Mutations in a minibinder against an HNH domain-containing protein

The target was an HNH domain-containing protein from Gammaproteobacteria.

Target sequence: MAHIPEEAHVVAYYLAKFPDSYKNLEPNKNMTNLLISYSRFFFMPDSSLKRLRDEYDAFFPHRAGYKGADTRASRVKVNESLKNLSESELHKIVLNIVNEDSAVLPDIETDTPLWEGKRVQVLVNKFERNRYARAACIEHHGLKCQCCSNNMGEIYGAIAEGIIEVHHIKPISEIGVDYQIDPIADLVPLCPNCHRVVHKRNPPYTVEEVRSALRKI

Starting binder: MKEITKLEFLALSVRAINKGKASKEDKEKVRAFMKKNEKDLDKYRYFLSKEFGDAAEKFLKEFL

Co-folded model of the target and the binder:
């Protein structure tokens, strides 16, 4: 798993070292559902965070998977970084990871949308704002706008380096209740200008429609 | 000096804030990370100050 974010390692380590503390993160979920939910938060397969947590069990005598150590340099480095933190200290770091990245997401647990289309649009907005989905999209596709091919850092220099937005390209009508976004297939990078252009129509214009409409002046 | 990751920076900072001290080596690592990641400093400062209050501000002033 070459693209496991470092933050997923922190969450996995916390849950391995302090398994009874999972209720401090999500009091209404059991451990199995929490692990699936956090796998999805990091845009990994559903089994990934459990598998990663089980690898960290190797460091802890109170875990069934205890082995005393791990030889993989990445796991050893995470343990060396975190081993001296208390549960409350590590909990605060974990909360920063899972809450800060979802801080751009609306709190809709009590919100019951009147229309199915509006509920799906809230979900699409959440995916476009999730920084792990965004990072996966950008890592795969790069910083060039897929409509106009411009890179904002090349146009404006260093002050604009990294300016790019991600746009969800799967039509809302194709999104079901159990939809899990694929940040490579379902998201594309667009500059702010082209991103605004695609949203001039509902449903949005396709990347190809915008490319075809572009005038090179 | 050896570059540290975001994780290492957060762990070192949290531990230093709670203990009220850090080794010279750890302080150098934190300083180097903050200098290299200047554009993100407001985000890290906000998190640390929100979670740890005045102790975080005291710690961070050493590096500003």
């Amino acid at each position: 798993m070459a693209h496991i974010p470092e933050e997923a390692h922190v969450v996995a380590y916390y849950l391995a070292k302090f398994p009874d503390s999972y209720k401090n993160l999500e009091p209404n979920k059991n451990m199995t559902n929490l692990l699936i939910s956090y796998s999805r938060f990091f845009f990994m397969p559903d089994s990934s965070l459990k598998r990663l947590r089980d690898e960290y069990d190797a460091f802890f005598p109170h875990r069934a998977g205890y082995k005393g150590a791990d030889t993989r340099a990445s796991r050893v480095k995470v343990n060396e970084s975190l081993k001296n933190l208390s549960e409350s200290e590590l909990h605060k770091i974990v909360l920063n990871i899972v809450n800060e990245d979802s801080a751009v997401l609306p709190d809709i647990e009590t919100d019951t949308p009147l229309w199915e289309g509006k509920r799906v649009q809230v979900l699409v907005n959440k995916f476009e704002r999730n920084r792990y989905a965004r990072a996966a999209c950008i890592e795969h596709h790069g910083l060039k706008c897929q409509c106009c091919s411009n890179n904002m850092g090349e146009i404006y220099g260093a002050i604009a380096e990294g300016i790019i937005e991600v746009h969800h390209i799967k039509p809302i009508s194709e999104i079901g209740v159990d939809y899990q976004i694929d940040p490579i297939a379902d998201l594309v990078p667009l500059c702010p200008n082209c991103h605004r252009v695609v949203h001039k129509r509902n449903p949005p214009y396709t990347v190809e429609e915008v490319r075809s409409a572009l005038r090179k002046i | 000096m050896k570059e540290i990751t975001k994780l290492e920076f957060l762990a070192l900072s949290v531990r230093a804030i709670n203990k009220g001290k850090a080794s010279k080596e750890d302080k150098e690592k934190v300083r180097a990370f903050m200098k290299k990641n200047e554009k993100d400093l407001d985000k890290y400062r906000y998190f640390l100050s929100k979670e740890f209050g005045d102790a975080a501000e005291k710690f961070l002033k050493e590096f500003l």

Every structure and every effect on binding described here was computed, not measured.

The first mutant was R15K/N18S/E51M. On binder helix 1, R15 had hydrogen-bonded to the backbone of target N84, and N18 to target E89; on helix 3, E51 had rested against target K92. With these mutations, the target was predicted to be engaged far better than by the starting design, and the mutant became the reference. K15 and S18 kept the hydrogen bonds, while M51 lay across target K92, I93 and N96. The binder also shifted, bringing its L7 onto target V78 and its E8 onto target S81. Methionine plausibly suited the nonpolar surface around target I93 better than glutamate, but the three contributions could not be separated.

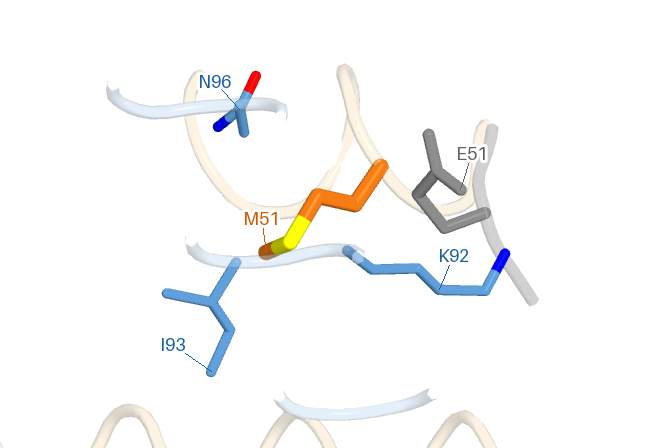
E51M beside target K92, I93 and N96, with the old side chain gray, the new one orange and target residues blue. Dashes in these pictures mark polar contacts in a single prediction; the text follows the consensus of the predictions, so the two can differ.

In L7F/S18N/K50S, binder L7 of helix 1 had sat among target V10, V78, S81 and L82, while S18 had bonded to target E89 and K50 had touched target N96. The mutations made predicted binding far weaker. No reliable pose emerged, so I could only suspect that phenylalanine was too bulky for the leucine's site.

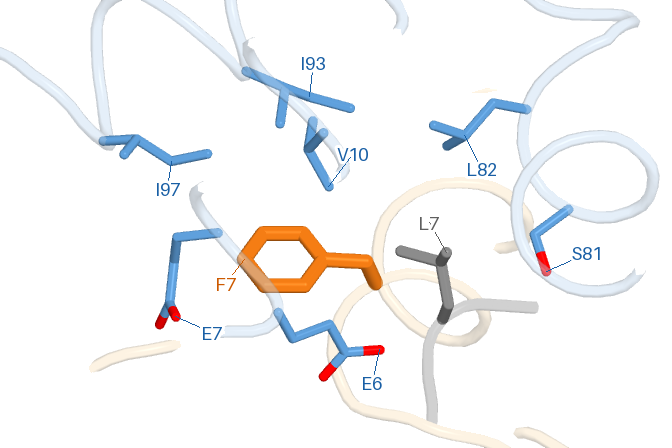
L7F with nearby target residues, including V10, S81 and L82.

L7M/A11G/M51I changed the same leucine, along with A11, which had touched target L85, and M51, which had spanned target K92, I93 and N96. Against the reference, its computed binding was judged far worse. The binder could not be placed with confidence. Glycine may have loosened helix 1, and either of the other substitutions may have spoiled the fit despite remaining nonpolar.

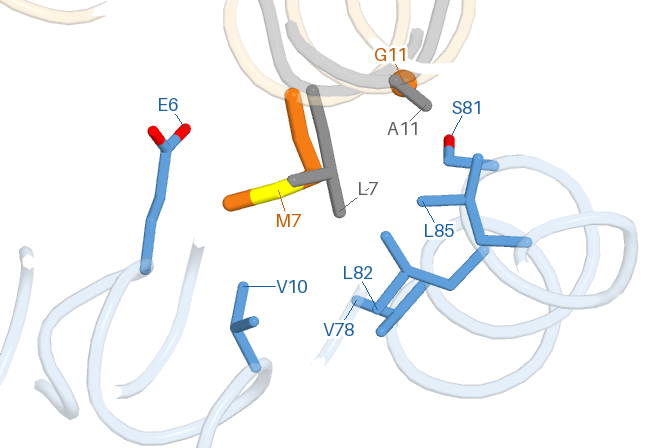
L7M and A11G near target V10, V78, L82 and L85.

K15W replaced the binder lysine that had bonded to the backbone of target N84. Carrying it, the modelled complex appeared far less stable than the reference. There was no dependable pose to inspect, but a rigid indole was probably hard to accommodate beside this target loop.

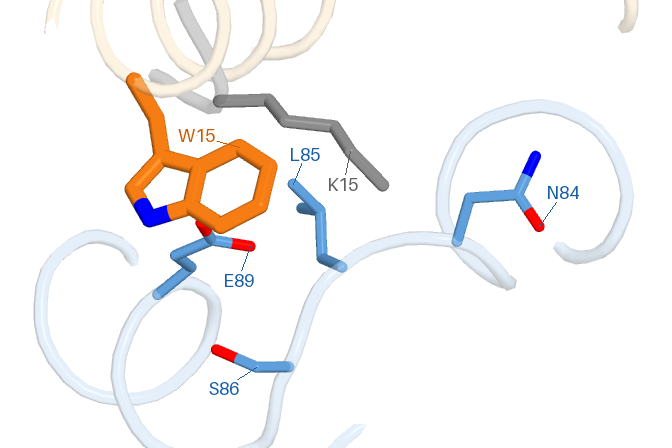
K15W laid onto the reference pose, with target N84, L85, S86 and E89.

L7H changed only the leucine nestled against target V10, V78, S81 and L82. With histidine there, predicted engagement of the target was far poorer. The pose became uncertain, and here position 7 alone was responsible. A polar ring was likely a poor substitute for an aliphatic side chain in this largely hydrophobic patch.

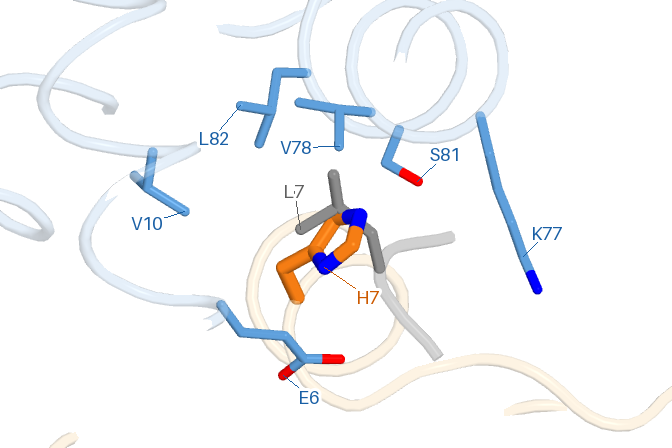
L7H among target V10, V78, S81 and L82.

K15P returned to the lysine bonded to the backbone of target N84. It made predicted binding weaker. Proline leaned on target L85 and E89 instead, and the binder lost its K6 salt bridge to target E6, its E8 contact with target S81 and its L10 contact with target I93. Proline could not donate the hydrogen bond and probably disturbed helix 1 as well.

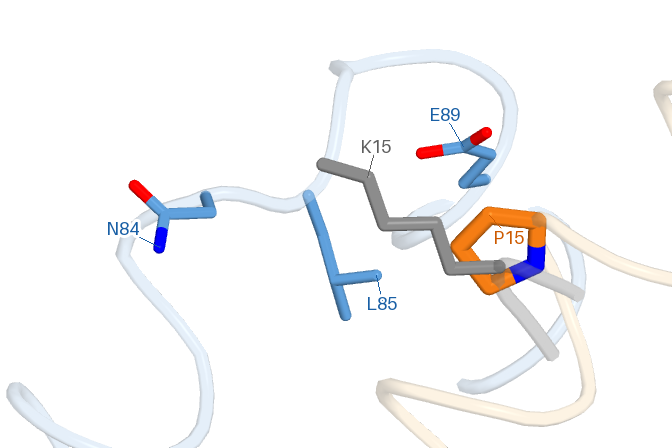
K15P beside target N84, L85 and E89.

L7R/F47H/M51L altered the leucine at target V10 and V78, plus two helix 3 residues that had covered target I93 and N96; F47 had also touched target I97. Its computed binding came out far worse than the reference's. No trustworthy arrangement was found. Putting a charge into the leucine's hydrophobic patch seemed a likely cause, though the other mutations may have contributed.

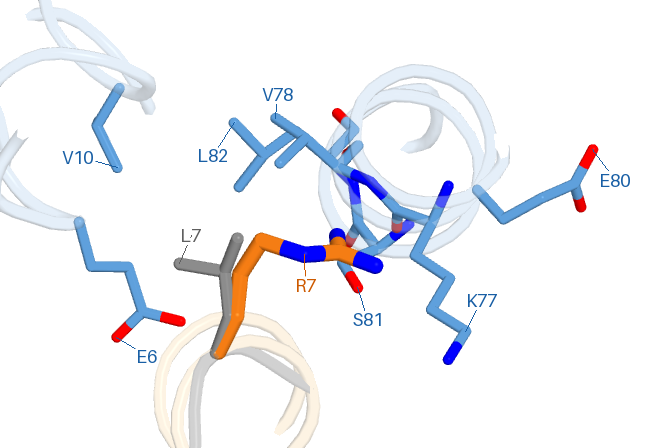
L7R laid onto the reference pose, near target V10, V78, S81 and L82.

F47M replaced just the phenylalanine, which had lain against target I93, N96 and I97 and made a backbone hydrogen bond to N96. The modelled complex appeared more stable, and this mutant became the reference. M47 only grazed target N96. Elsewhere, binder K19 gained a salt bridge to target E89, M51 a backbone hydrogen bond to target K92, and L7 a contact with target E6, although K6 lost its bridge to that glutamate. Removing the ring may have let neighbouring residues settle more favorably.

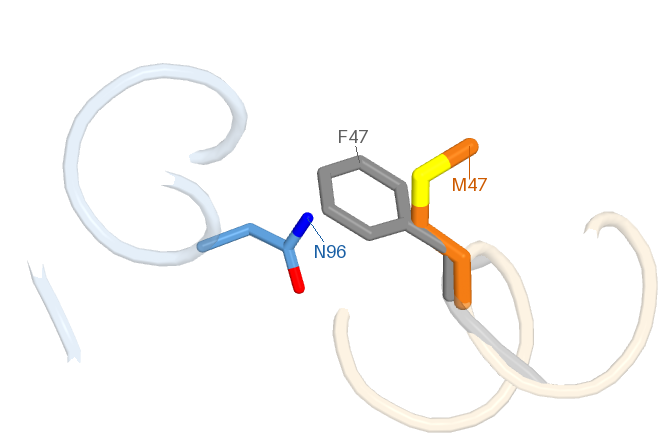
F47M beside target N96, with the previous binder laid onto the new pose.

In E8I/L10R/M51Q, binder E8 had touched target S81, L10 had touched target I93, and M51 had met target K92 and N96. With these in place, the target was predicted to be engaged far worse. The model gave no secure pose. Adding charged and polar groups around target I93 plausibly cost hydrophobic packing, but no single mutation could be blamed.

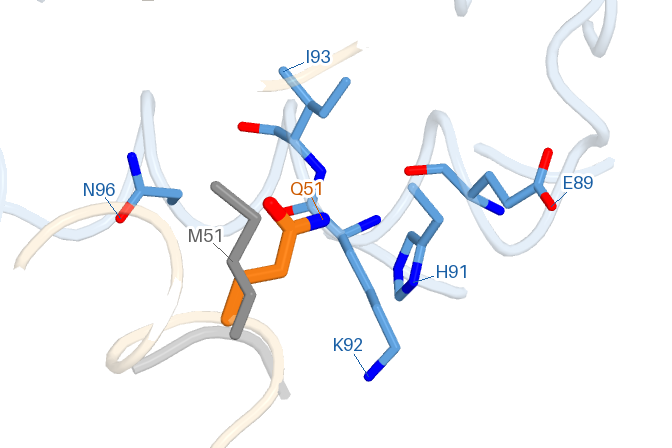
M51Q laid onto the reference pose, near target K92, I93 and N96.

E8N/S18Y/K19L changed the glutamate on target S81 and both polar partners of target E89, the hydrogen-bonding S18 and the salt-bridging K19. The combination made expected binding far weaker. The new contacts could not be read reliably, but target E89 may have been left with bulky neighbours and no compensating charge.

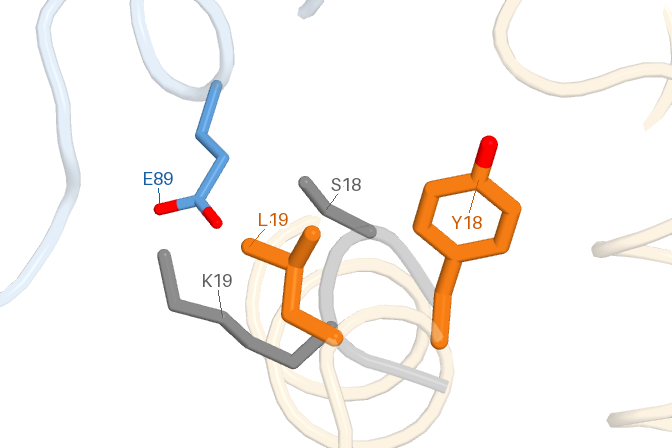
S18Y and K19L laid onto the reference pose, with target E89.

A11V enlarged the helix 1 alanine that had rested on target L85. Its modelled binding was judged far worse than the reference's. Valine met target L82 and I93, the binder shifted, and its L7 came away from target V78, S81 and L82. The branched side chain seemed to act as a wedge where the helix needed to lie close.

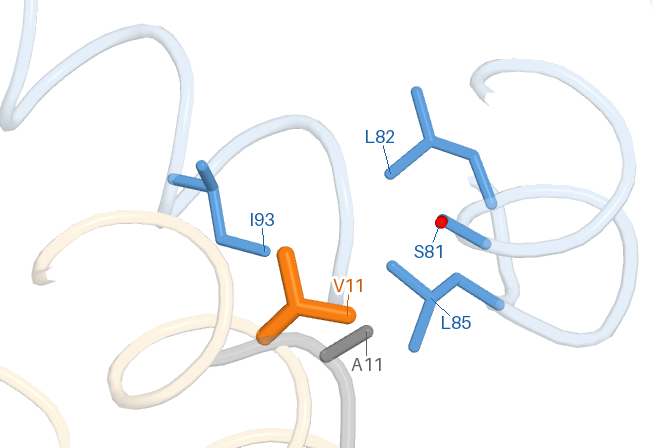
A11V with target S81, L82, L85 and I93.

L7Y/E8R/F52L replaced the leucine in the patch around target V78, the glutamate on target S81, and F52, which had lain on target K92. Carrying these, the predicted complex looked far less stable. Its geometry was left unresolved. Tyrosine may have fitted position 7 poorly, as histidine apparently had, though this mutant did not isolate it.

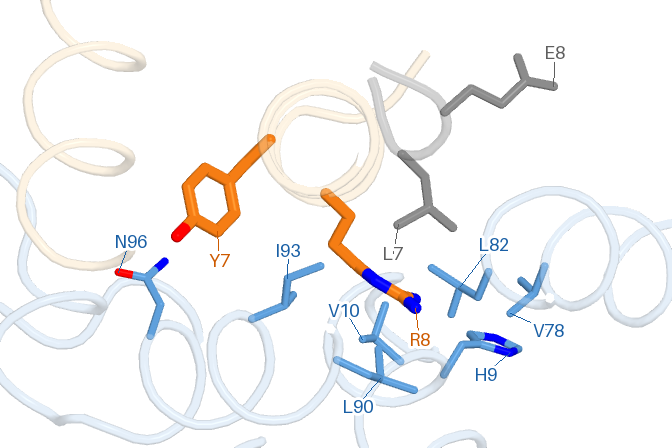
L7Y and E8R laid onto the reference pose, with target residues including V10, V78 and L82.

In L10I/M34L/K50S, binder L10 had touched target I93, M34 on helix 2 had made no lasting target contact, and K50 had hydrogen-bonded to target N96. The target was predicted to be engaged better, and the mutant became the reference. I10 and S50 kept the same partners and L34 stayed out of the interface, so the contacts did not explain the gain.

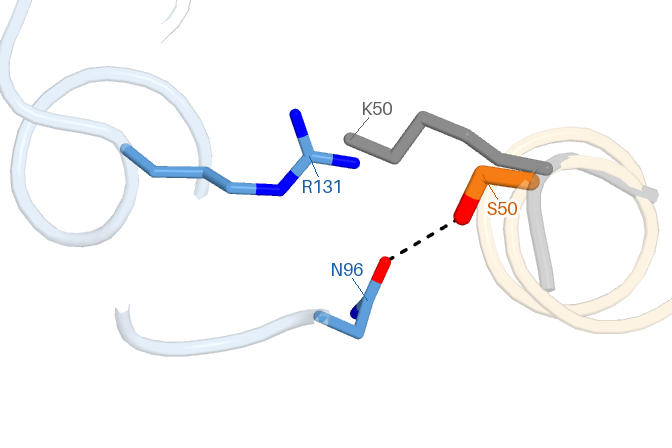
K50S with target N96 and R131, the previous binder laid onto the new pose.

E8T/S18N/M51S changed the binder's contact with target S81, its hydrogen bond to target E89, and the methionine across target K92, I93 and N96. It made predicted binding far weaker. T8 and N18 hydrogen-bonded to target S81 and E89 respectively, but S51 scarcely reached the target. The pose moved, taking binder L7 off target S81 and L82 and breaking the K19 bridge to target E89. Lost methionine packing was a plausible, unproven cause.

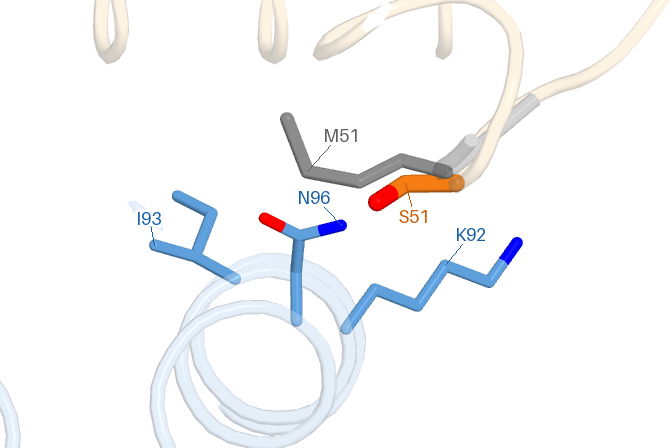
M51S beside target K92, I93 and N96.

Y46S/M47L/F52W lay entirely on helix 3. Y46 had bonded to target R134 and rested against it and G162, M47 had brushed target N96, and F52 had touched target K92. Computed binding was judged worse than the reference's. L47 and W52 retained their predecessors' contacts while S46 made no steady one, suggesting that the missing tyrosine mattered.

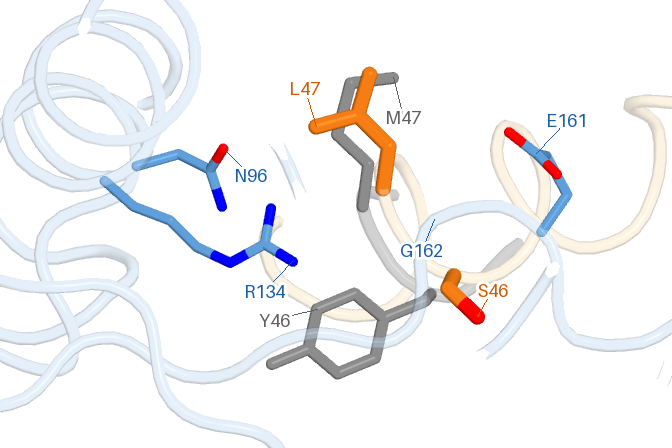
Y46S and M47L with target N96, R134, E161 and G162.

K6E/Y46Q/F52M reversed the charge of K6, by then salt-bridged to target E139, and replaced the aromatic residues on target R134 and K92. The modelled complex appeared far less stable than the reference. No convincing placement remained. Repulsion from target E139 and the loss of aromatic packing could both have contributed.

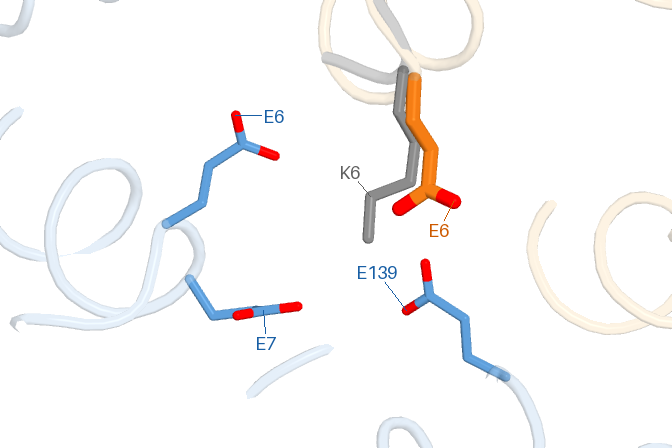
K6E laid onto the reference pose, with target E6, E7 and E139.

The best design overall carried L10I/R15K/N18S/M34L/F47M/K50S/E51M. It had a confidently modelled interface and was predicted to bind far better than the starting binder.

Final binder: MKEITKLEFIALSVKAISKGKASKEDKEKVRAFLKKNEKDLDKYRYMLSSMFGDAAEKFLKEFL

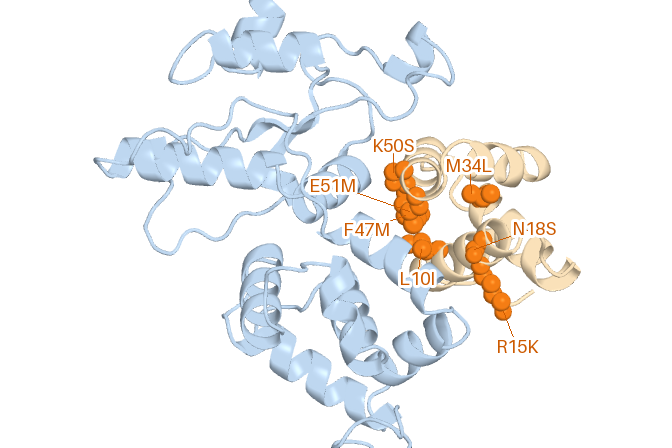
The whole final complex, with the target pale blue, the binder pale orange and side chains that differ from the start as orange spheres.

Taken together, the predictions favored a binder that laid two helices on the target with closely fitted nonpolar side chains. On helix 1, that meant leucine at 7 against target V10, V78 and L82, a small alanine at 11 against target L85, and aliphatic residues at 10 and 14 on target I93. Polar contacts flanked these, with S18 and K19 holding target E89 and K6 pairing with target E139. On helix 3, the favored design had methionine at 51 across target K92, I93 and N96, tyrosine at 46 on target R134, serine at 50 bonded to target N96, and methionine in preference to phenylalanine at 47.

Single mutations argued against histidine at 7, valine at 11, and tryptophan or proline at 15. Less directly, the combined mutants disfavored other replacements of L7, short or polar residues at 51, and giving up Y46 or the polar partners of target E89.